The target is a DUF3617 family protein from Sphingomonadaceae, possibly a single domain of it.

Target sequence: MAVMLAATLLGPALASAMPPVRDAVLPRLAVLGRIQPGLWALRDREPDGRTRQQCIVDPDMFVQLAHPGPRCQRFVIDDQPVTGTVHYSCPGAGHGRTTIRLETPALIQIDSQGVTAGAPFSMAVEGRRLGDCPAAGRRRR

Starting antibody Fv, numbered sequentially along each chain (H: marks heavy, L: light, and target residues have no prefix): VH: QVQLVQSGAEVKKPGASVKVSCKASGYTFLDYYMHWVRQAPGQRPEWMGWINPRDGTAKYSQKFQDRVNLTRDTSASTVFMELINLRFEDTAIYYCIRHGGGYPWGQGTLVTVSS VL: EIVLTQSPLSLPVTLGQPASISCRSSQDLYLGFFGSRLNWFQQRPGQSPRRLIYKASNRDSGVPDRFSGSGSGTDFTLRISRVEAEDIGVYYCMQSLQAPYTFGQGTRLEIK

Predicted starting complex, target first:
């Protein structure tokens, strides 16, 4: 019996990049497997919405844009090949319900609603992949 | 297109209660929180609380938490605001507001408290 | 609770002239990805409020480009570059950072 409990030190996003058996307990959306990692432009679909760039080393990061940090608990609501909906819960920090729709492996639509900082949020973001993450631009979020 | 249609004006006596309805259409009802705000004559709007229509959980302003109750009927795409133990200062226009997407407001419901 | 203080409270202007409204918050309204949680609403006589500006500077859909918002942290401004007759009403700033959500006192815009 391997001391798989050592892998219980699974923590932040670094440890969440496709780790071992502990991730099998946490539900995952099939659509995330079809999304290409890399440098992404994230555009707020609201009028005059701003675009920001972000290095996405793991597409799972798109689920929790409103709660950046460690991967929170997930509950899959709908899981289709090119669209998926998940509820996530971050005890003490809030929760959200995120729908990801894949148009191509480099073009996605993200809709998320929930609570952050004790207040409701609503997010509608278009993601477009620009290319590979820059070597100097490999960033921790 | 998003529409929030509220129930009609009400006249109540002090100590009574009122229940205002807000029927939503033009969007997926369960996907958006609903706020309630009131505005007394000549005053700024005052936030009362929100409800998550999916599970019925709500958060209330501390000022109102002992007197306000927010509920919903998911089959009718309708939220309700009940305010009990009415006082003269509760005379106001009450609004429902969908969270997000431009914050569409209902048309308002005048509640008048008079003896 | 976050206090928003508007200035001026009454703003008479001549048609075609600019107008400027200030809103000061008792605390910083910045929330990362969501930007500054400061909104501007217009309430025309007899109507419900309508959002004009969100995230301090973004115009909402259908809002004429003569309306602009600026500011960050605790100090925010709504500007109308050329006031039109339809702009008469009360303007509120509102914070959506945390409950209880709060409004400024309102600025009544009137034509001289």
């Amino acid at each position: 019996m391997a001391v798989m409990l050592a892998a219980t030190l699974l923590g932040p996003a670094l440890a969440s990049a496709m780790p071992p058996v502990r991730d099998a307990v946490l539900p995952r959306l099939a659509v995330l497997g079809r999304i290409q990692p890399g440098l992404w432009a994230l555009r707020d679909r609201e009028p005059d919405g701003r675009t920001r760039q972000q290095c996405i080393v793991d597409p799972d990061m798109f689920v929790q844009l409103a709660h950046p940090g460690p991967r929170c608990q997930r509950f899959v609501i709908d899981d289709q090949p090119v669209t998926g909906t998940v509820h996530y819960s971050c005890p003490g920090a809030g929760h959200g319900r995120t729908t990801i729709r894949l148009e191509t492996p480099a073009l996605i639509q993200i809709d998320s609603q929930g609570v952050t900082a004790g207040a409701p949020f609503s997010m509608a973001v278009e993601g477009r992949r620009l290319g590979d993450c820059p070597a100097a631009g490999r960033r921790r979020r | 297109q998003v529409q929030l249609v509220q129930s009609g004006a009400e006249v109540k006596k002090p100590g009574a209660s009122v229940k205002v309805s807000c029927k939503a259409s033009g969007y997926t009802f369960l996907d958006y929180y609903m706020h309630w705000v009131r505005q007394a004559p000549g005053q700024r709007p005052e936030w009362m609380g929100w409800i998550n229509p999916r599970d019925g959980t709500a958060k209330y302003s501390q000022k109102f938490q002992d007197r306000v109750n927010l509920t919903r009927d998911t089959s009718a795409s309708t939220v309700f605001m009940e305010l009990i133990n009415l006082r003269f200062e509760d005379t106001a226009i009450y609004y429902c507001i969908r969270h997000g997407g431009g914050y569409p407001w209902g048309q308002g419901t005048l509640v008048t408290v008079s003896s | 609770e976050i206090v928003l203080t508007q200035s001026p409270l009454s703003l008479p202007v001549t048609l075609g002239q600019p107008a400027s409204i200030s809103c000061r918050s008792s605390q910083d309204l910045y929330l990362g990805f969501f930007g500054s949680r400061l909104n501007w609403f217009q309430q025309r006589p007899g109507q419900s409020p309508r959002r004009l500006i969100y995230k301090a500077s973004n115009r909402d859909s259908g809002v004429p480009d003569r309306f602009s918002g600026s500011g960050s942290g605790t100090d925010f401004t709504l500007r109308i570059s050329r006031v039109e007759a339809e702009d008469i009403g009360v303007y509120y700033c509102m914070q959506s950072l945390q409950a209880p959500y709060t409004f400024g006192q309102g600025t009544r815009l009137e034509i001289k």

None of these binders was made or assayed, and every structure and binding effect is a prediction.

The first variant combined H:His99 to Phe with L:Phe33 to Glu, and came out far behind the starting design, the initial reference, in the prediction. H:His99 had hydrogen-bonded to the Pro120 backbone and rested against Pro120 and Phe121, while L:Phe33 had lain on Arg52, Met123 and Val125. The variant could not be placed reliably. A carboxylate may suit that partly greasy patch poorly, but either replacement could be responsible.

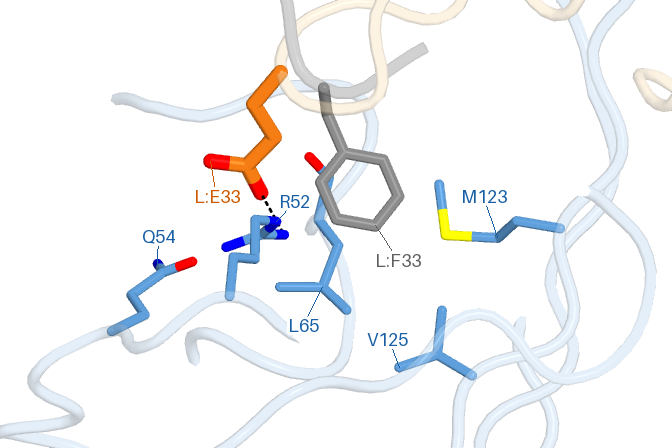
L:Phe33 to Glu near Arg52, Met123 and Val125, with the old side chain in gray, the new one in orange and target residues in blue. In every panel, a dashed line is a polar contact in that particular model; the text goes by what most predictions agree on, which may be fewer bonds.

With H:Lys59 to Phe, computed binding went down. The lysine had only grazed Gly118, and the variant had no dependable pose, so the contacts leave the loss unexplained.

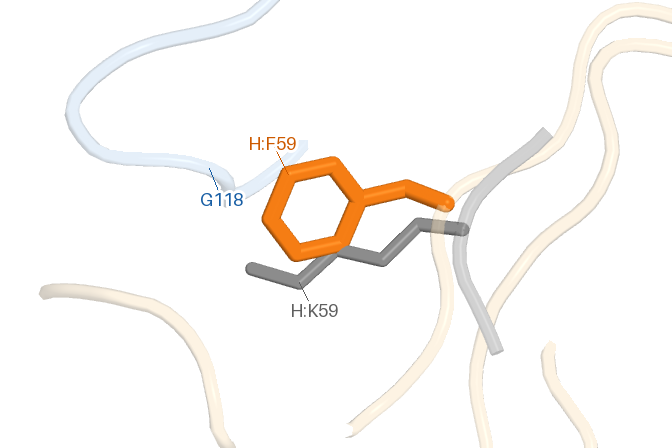
H:Lys59 to Phe beside Gly118.

L:Tyr54 to Lys left predicted affinity about the same. This framework position traded a hydrogen bond to the Pro47 backbone for a salt bridge with Glu46, and H:Lys59 settled against Gly118. One polar interaction apparently substituted for another, and the reference was kept.

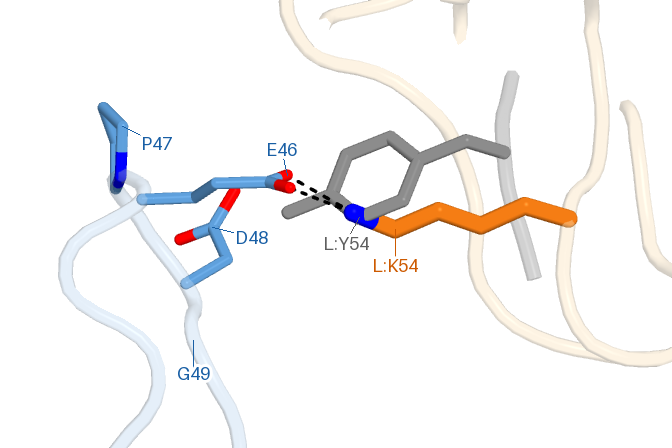
L:Tyr54 to Lys with Glu46, Pro47, Asp48 and Gly49.

The pairing of L:Leu31 to Asn and L:Ser96 to Leu was disfavored by the calculation. L:Leu31 had just brushed Thr116 and Ala117, and L:Ser96 had scarcely reached Ala119. No trustworthy pose emerged, and losing such marginal contacts does not account for the drop.

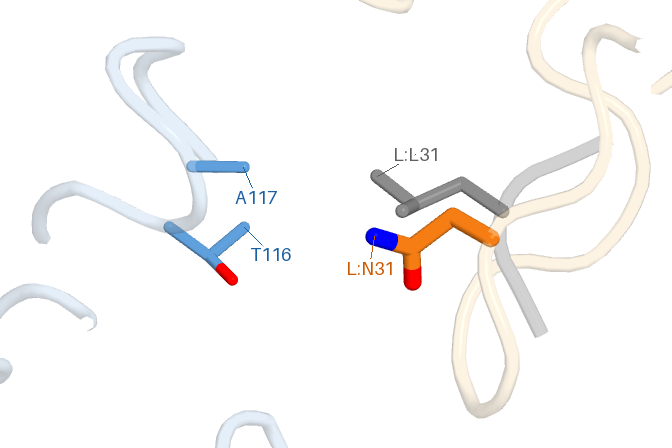
L:Leu31 to Asn near Thr116 and Ala117.

A variant with H:His35 to Tyr and L:Phe33 to Gln was expected to be a much weaker binder. H:His35 had sat against Pro120 and L:Phe33 against Arg52, Met123 and Val125; the new arrangement was uncertain. Tyrosine might crowd the proline, or glutamine might cover the nonpolar patch poorly, but the two effects could not be separated.

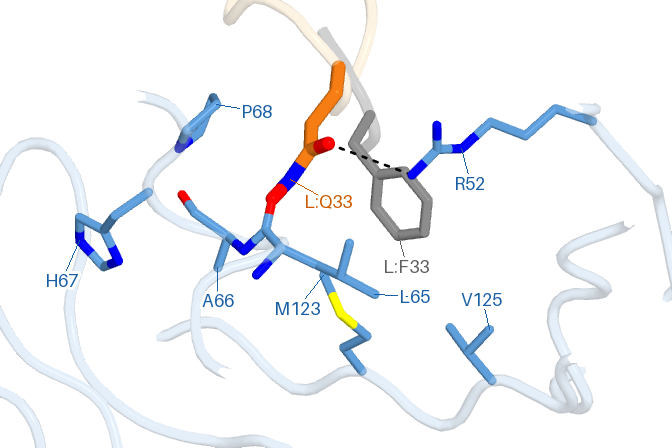
L:Phe33 to Gln with Arg52, Leu65, Met123 and Val125.

H:Gly100 to Lys made little difference to computed binding. Where glycine had hardly met Ser122, lysine hydrogen-bonded to it and formed a salt bridge with Glu46. H:Trp50 and L:Ala99 also gained backbone hydrogen bonds at Gly118 and Ala117, respectively. However, H:Arg54 lost its packing on Arg97 and H:His99 left Phe121. Gains and losses may have cancelled, and the lysine was not retained.

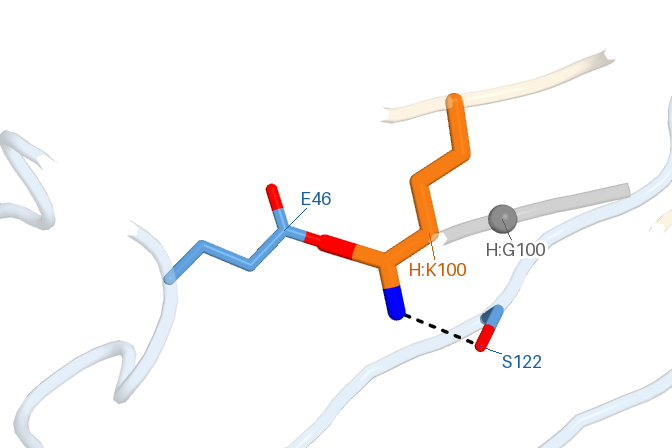
H:Gly100 to Lys with Glu46 and Ser122.

For L:Leu31 to His, predicted affinity was much higher. Leucine had skimmed Thr116 and Ala117, whereas histidine packed against Ala66 and hydrogen-bonded to its backbone. L:Phe33 now reached Leu65, H:Lys59 met Gly118, and H:Trp50 bonded to the Gly118 backbone. A ring able to both pack and hydrogen-bond plausibly seated this CDR-L1 loop better. This variant became the reference.

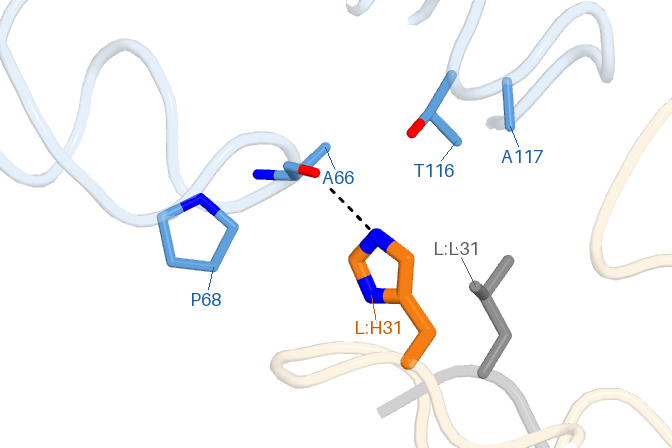
L:Leu31 to His with Ala66, Pro68, Thr116 and Ala117.

L:Phe33 to Ser together with L:Tyr101 to Arg came out behind in the prediction. Serine bonded to the Leu65 backbone and touched Ala66, giving up the ring's packing on Arg52, Leu65 and Met123. Arginine exchanged tyrosine's contact with Ala119 for a hydrogen bond to the Pro120 backbone. H:His99 gained Ser122, but H:Trp50 and H:Lys59 lost Gly118, and L:Gln98 lost Ala117. The new hydrogen bonds seemingly did not repay the lost packing.

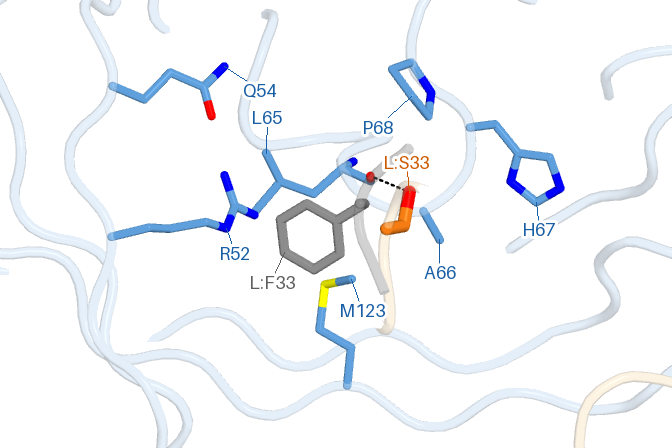
L:Phe33 to Ser with Arg52, Leu65, Ala66 and Met123.

Computed binding fell sharply with H:Tyr33 to Arg and L:Tyr54 to Pro. H:Tyr33 had covered Gly114, Val115 and Pro120, while L:Tyr54 lay only lightly against Glu46 and Pro47 in this reference. The variant found no convincing placement. Arginine could be a poor match for that nonpolar surface, and proline could distort the framework.

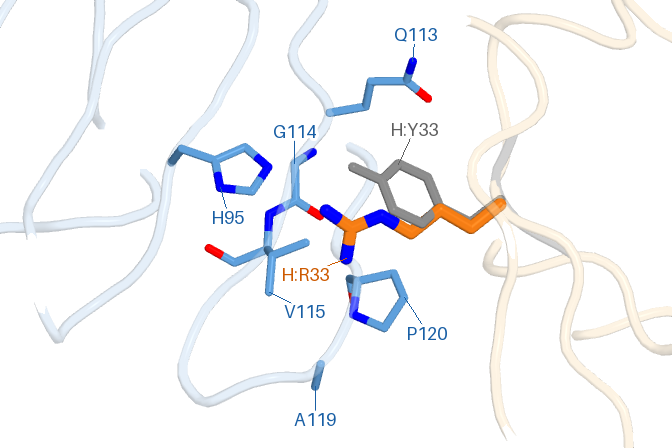
H:Tyr33 to Arg near Gly114, Val115 and Pro120, with the variant laid onto the earlier design's pose.

L:Phe33 to Ile, on its own, gave a lower predicted affinity. Isoleucine lay against Ala66 and Pro68 instead of Arg52, Leu65 and Met123, and the same contacts with Gly118 and Ala117 disappeared as in the serine variant. Hydrophobicity alone therefore seemed insufficient. The flat, longer phenyl group probably spans this patch in a way a branched side chain cannot.

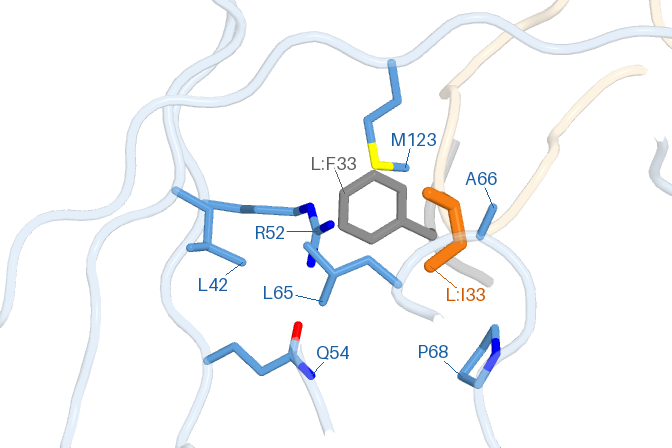
L:Phe33 to Ile with Arg52, Leu65, Ala66, Pro68 and Met123.

The calculation strongly favored L:Tyr101 to Leu. Tyrosine had packed on Ala119, which leucine only brushed, and farther away L:Ser61 gained contact with Pro47. These small changes do not explain so large a gain, though a smaller CDR-L3 side chain may have eased the fit. The leucine joined L:His31 in the new reference.

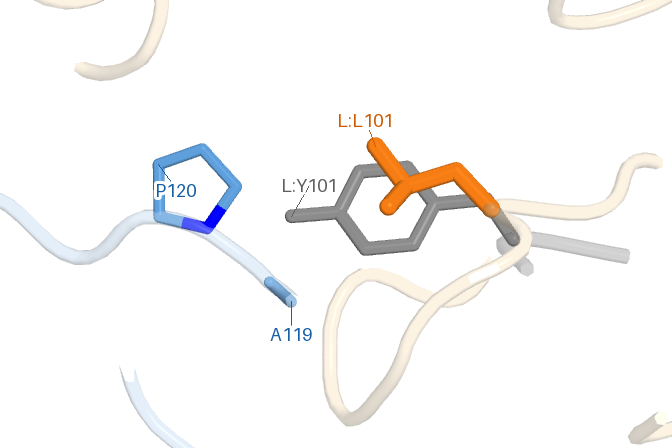
L:Tyr101 to Leu beside Ala119 and Pro120.

H:Tyr33 to Phe plus L:Ala99 to Asn came out well behind in the prediction. Phenylalanine kept the contacts with Gly114, Val115 and Pro120. Asparagine still touched Gly118, but alanine's backbone-to-backbone hydrogen bond with Ala117 was gone. The contacts of H:Lys59 with Gly118, L:Ser57 with Arg50 and L:Gln98 with Ala117 vanished too. A disturbed CDR-L3 is a plausible cause, although the missing tyrosine hydroxyl cannot be excluded.

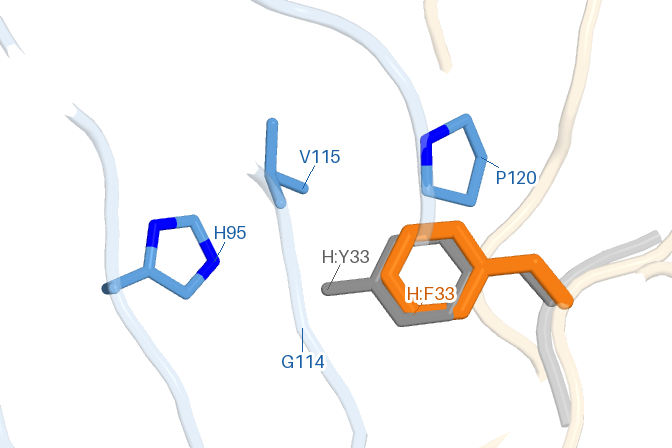
H:Tyr33 to Phe with His95, Gly114, Val115 and Pro120.

Combining H:His99 to Asn with L:Ser96 to Asn yielded a variant expected to be a stronger binder. H:Asn99 still packed on Pro120, without histidine's backbone hydrogen bond or its contact with Phe121. L:Asn96, like the serine, was barely within reach of Ala119, and H:Tyr32 gained packing on Gln113. The contacts did not reveal which replacement helped. Both were carried into the reference.

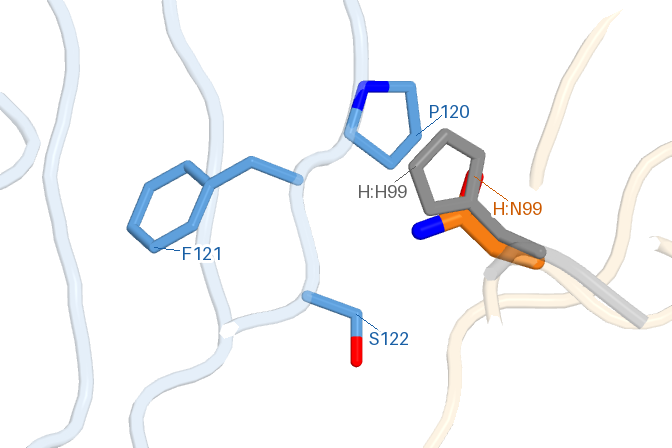
H:His99 to Asn with Pro120, Phe121 and Ser122.

Predicted affinity was essentially unchanged by L:Ser61 to Trp. Both side chains rested on Pro47, so the large ring found no additional partner, and serine stayed.

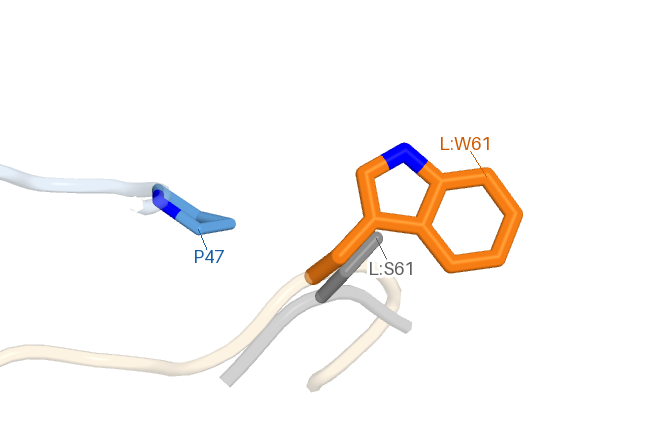
L:Ser61 to Trp beside Pro47.

L:Phe34 to Leu came out about level in the prediction. Leucine kept Ala66 and Phe121 but lost Met123, while L:His31 moved its packing and hydrogen bonding from Ala66 to Thr116. The loop apparently accommodated a smaller hydrophobic residue here by finding another partner for the histidine. The reference stood.

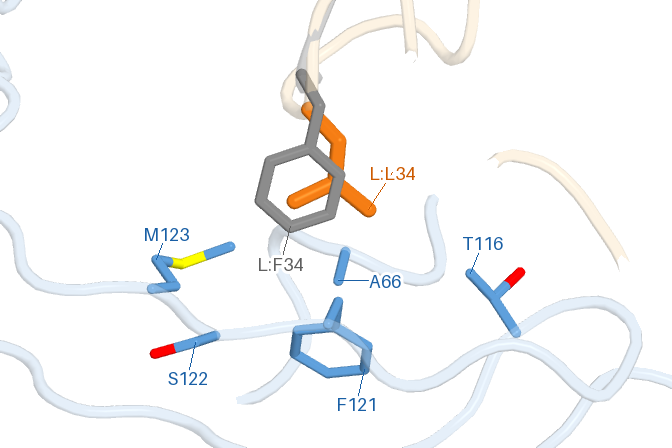
L:Phe34 to Leu with Ala66, Thr116, Phe121 and Met123.

Reverting H:Asn99 to His, with L:Asn96 left in place, sent computed binding down. Histidine recovered the Pro120 backbone bond and the Phe121 contact, but H:Tyr32 lost Gln113 and L:Phe33 lost Val125. This isolated a predicted benefit of asparagine at this CDR-H3 position, perhaps because a smaller side chain lets other loops sit closer. A residue with more contacts of its own need not make a better interface.

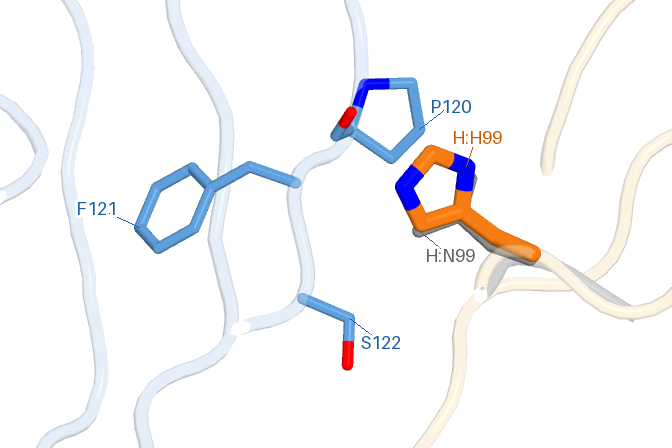
H:Asn99 to His with Pro120, Phe121 and Ser122.

The best design overall carried H:Asn99, L:His31, L:Asn96 and L:Leu101. It had a confidently modelled interface and came out far ahead of the start in the prediction.

Final sequence: VH: QVQLVQSGAEVKKPGASVKVSCKASGYTFLDYYMHWVRQAPGQRPEWMGWINPRDGTAKYSQKFQDRVNLTRDTSASTVFMELINLRFEDTAIYYCIRNGGGYPWGQGTLVTVSS VL: EIVLTQSPLSLPVTLGQPASISCRSSQDLYHGFFGSRLNWFQQRPGQSPRRLIYKASNRDSGVPDRFSGSGSGTDFTLRISRVEAEDIGVYYCMQNLQAPLTFGQGTRLEIK

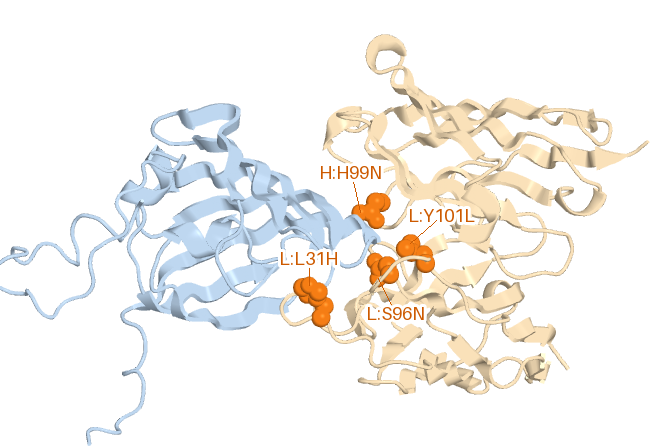
The whole final complex, with the target in pale blue, the binder in pale orange and side chains that differ from the start as orange spheres.

The predictions favor a binder that closely surrounds the target's stretch from Gly114 to Pro120. H:Tyr33, H:His35 and H:Trp50 supplied rings around Pro120, with the tyrosine and tryptophan also covering Val115, while H:Trp50 and L:Ala99 hydrogen-bonded to the backbone. Nearby, the calculation preferred compact side chains: asparagine over histidine at H:99 and leucine over tyrosine at L:101. The separate value of L:Asn96 remained unresolved.

In CDR-L1, the predictions favor histidine at L:31, able to hydrogen-bond to Ala66 or Thr116, and phenylalanine at L:33 across Arg52, Leu65, Met123 and Val125. Either phenylalanine or leucine served at L:34. A polar edge completed the modelled interface, with L:Lys55 paired to Asp44 and L:Ser57 and L:Asn58 bonding to Arg50, though these residues were never varied.

The clearest thing to avoid is replacing L:Phe33, since every variant that did so was disfavored, as was phenylalanine at H:59. Changes at H:Tyr33, H:His35 and L:Ala99 warrant caution, though they were tried only in pairs. New salt bridges to Glu46 and extra bulk beside Pro47 brought no predicted gain.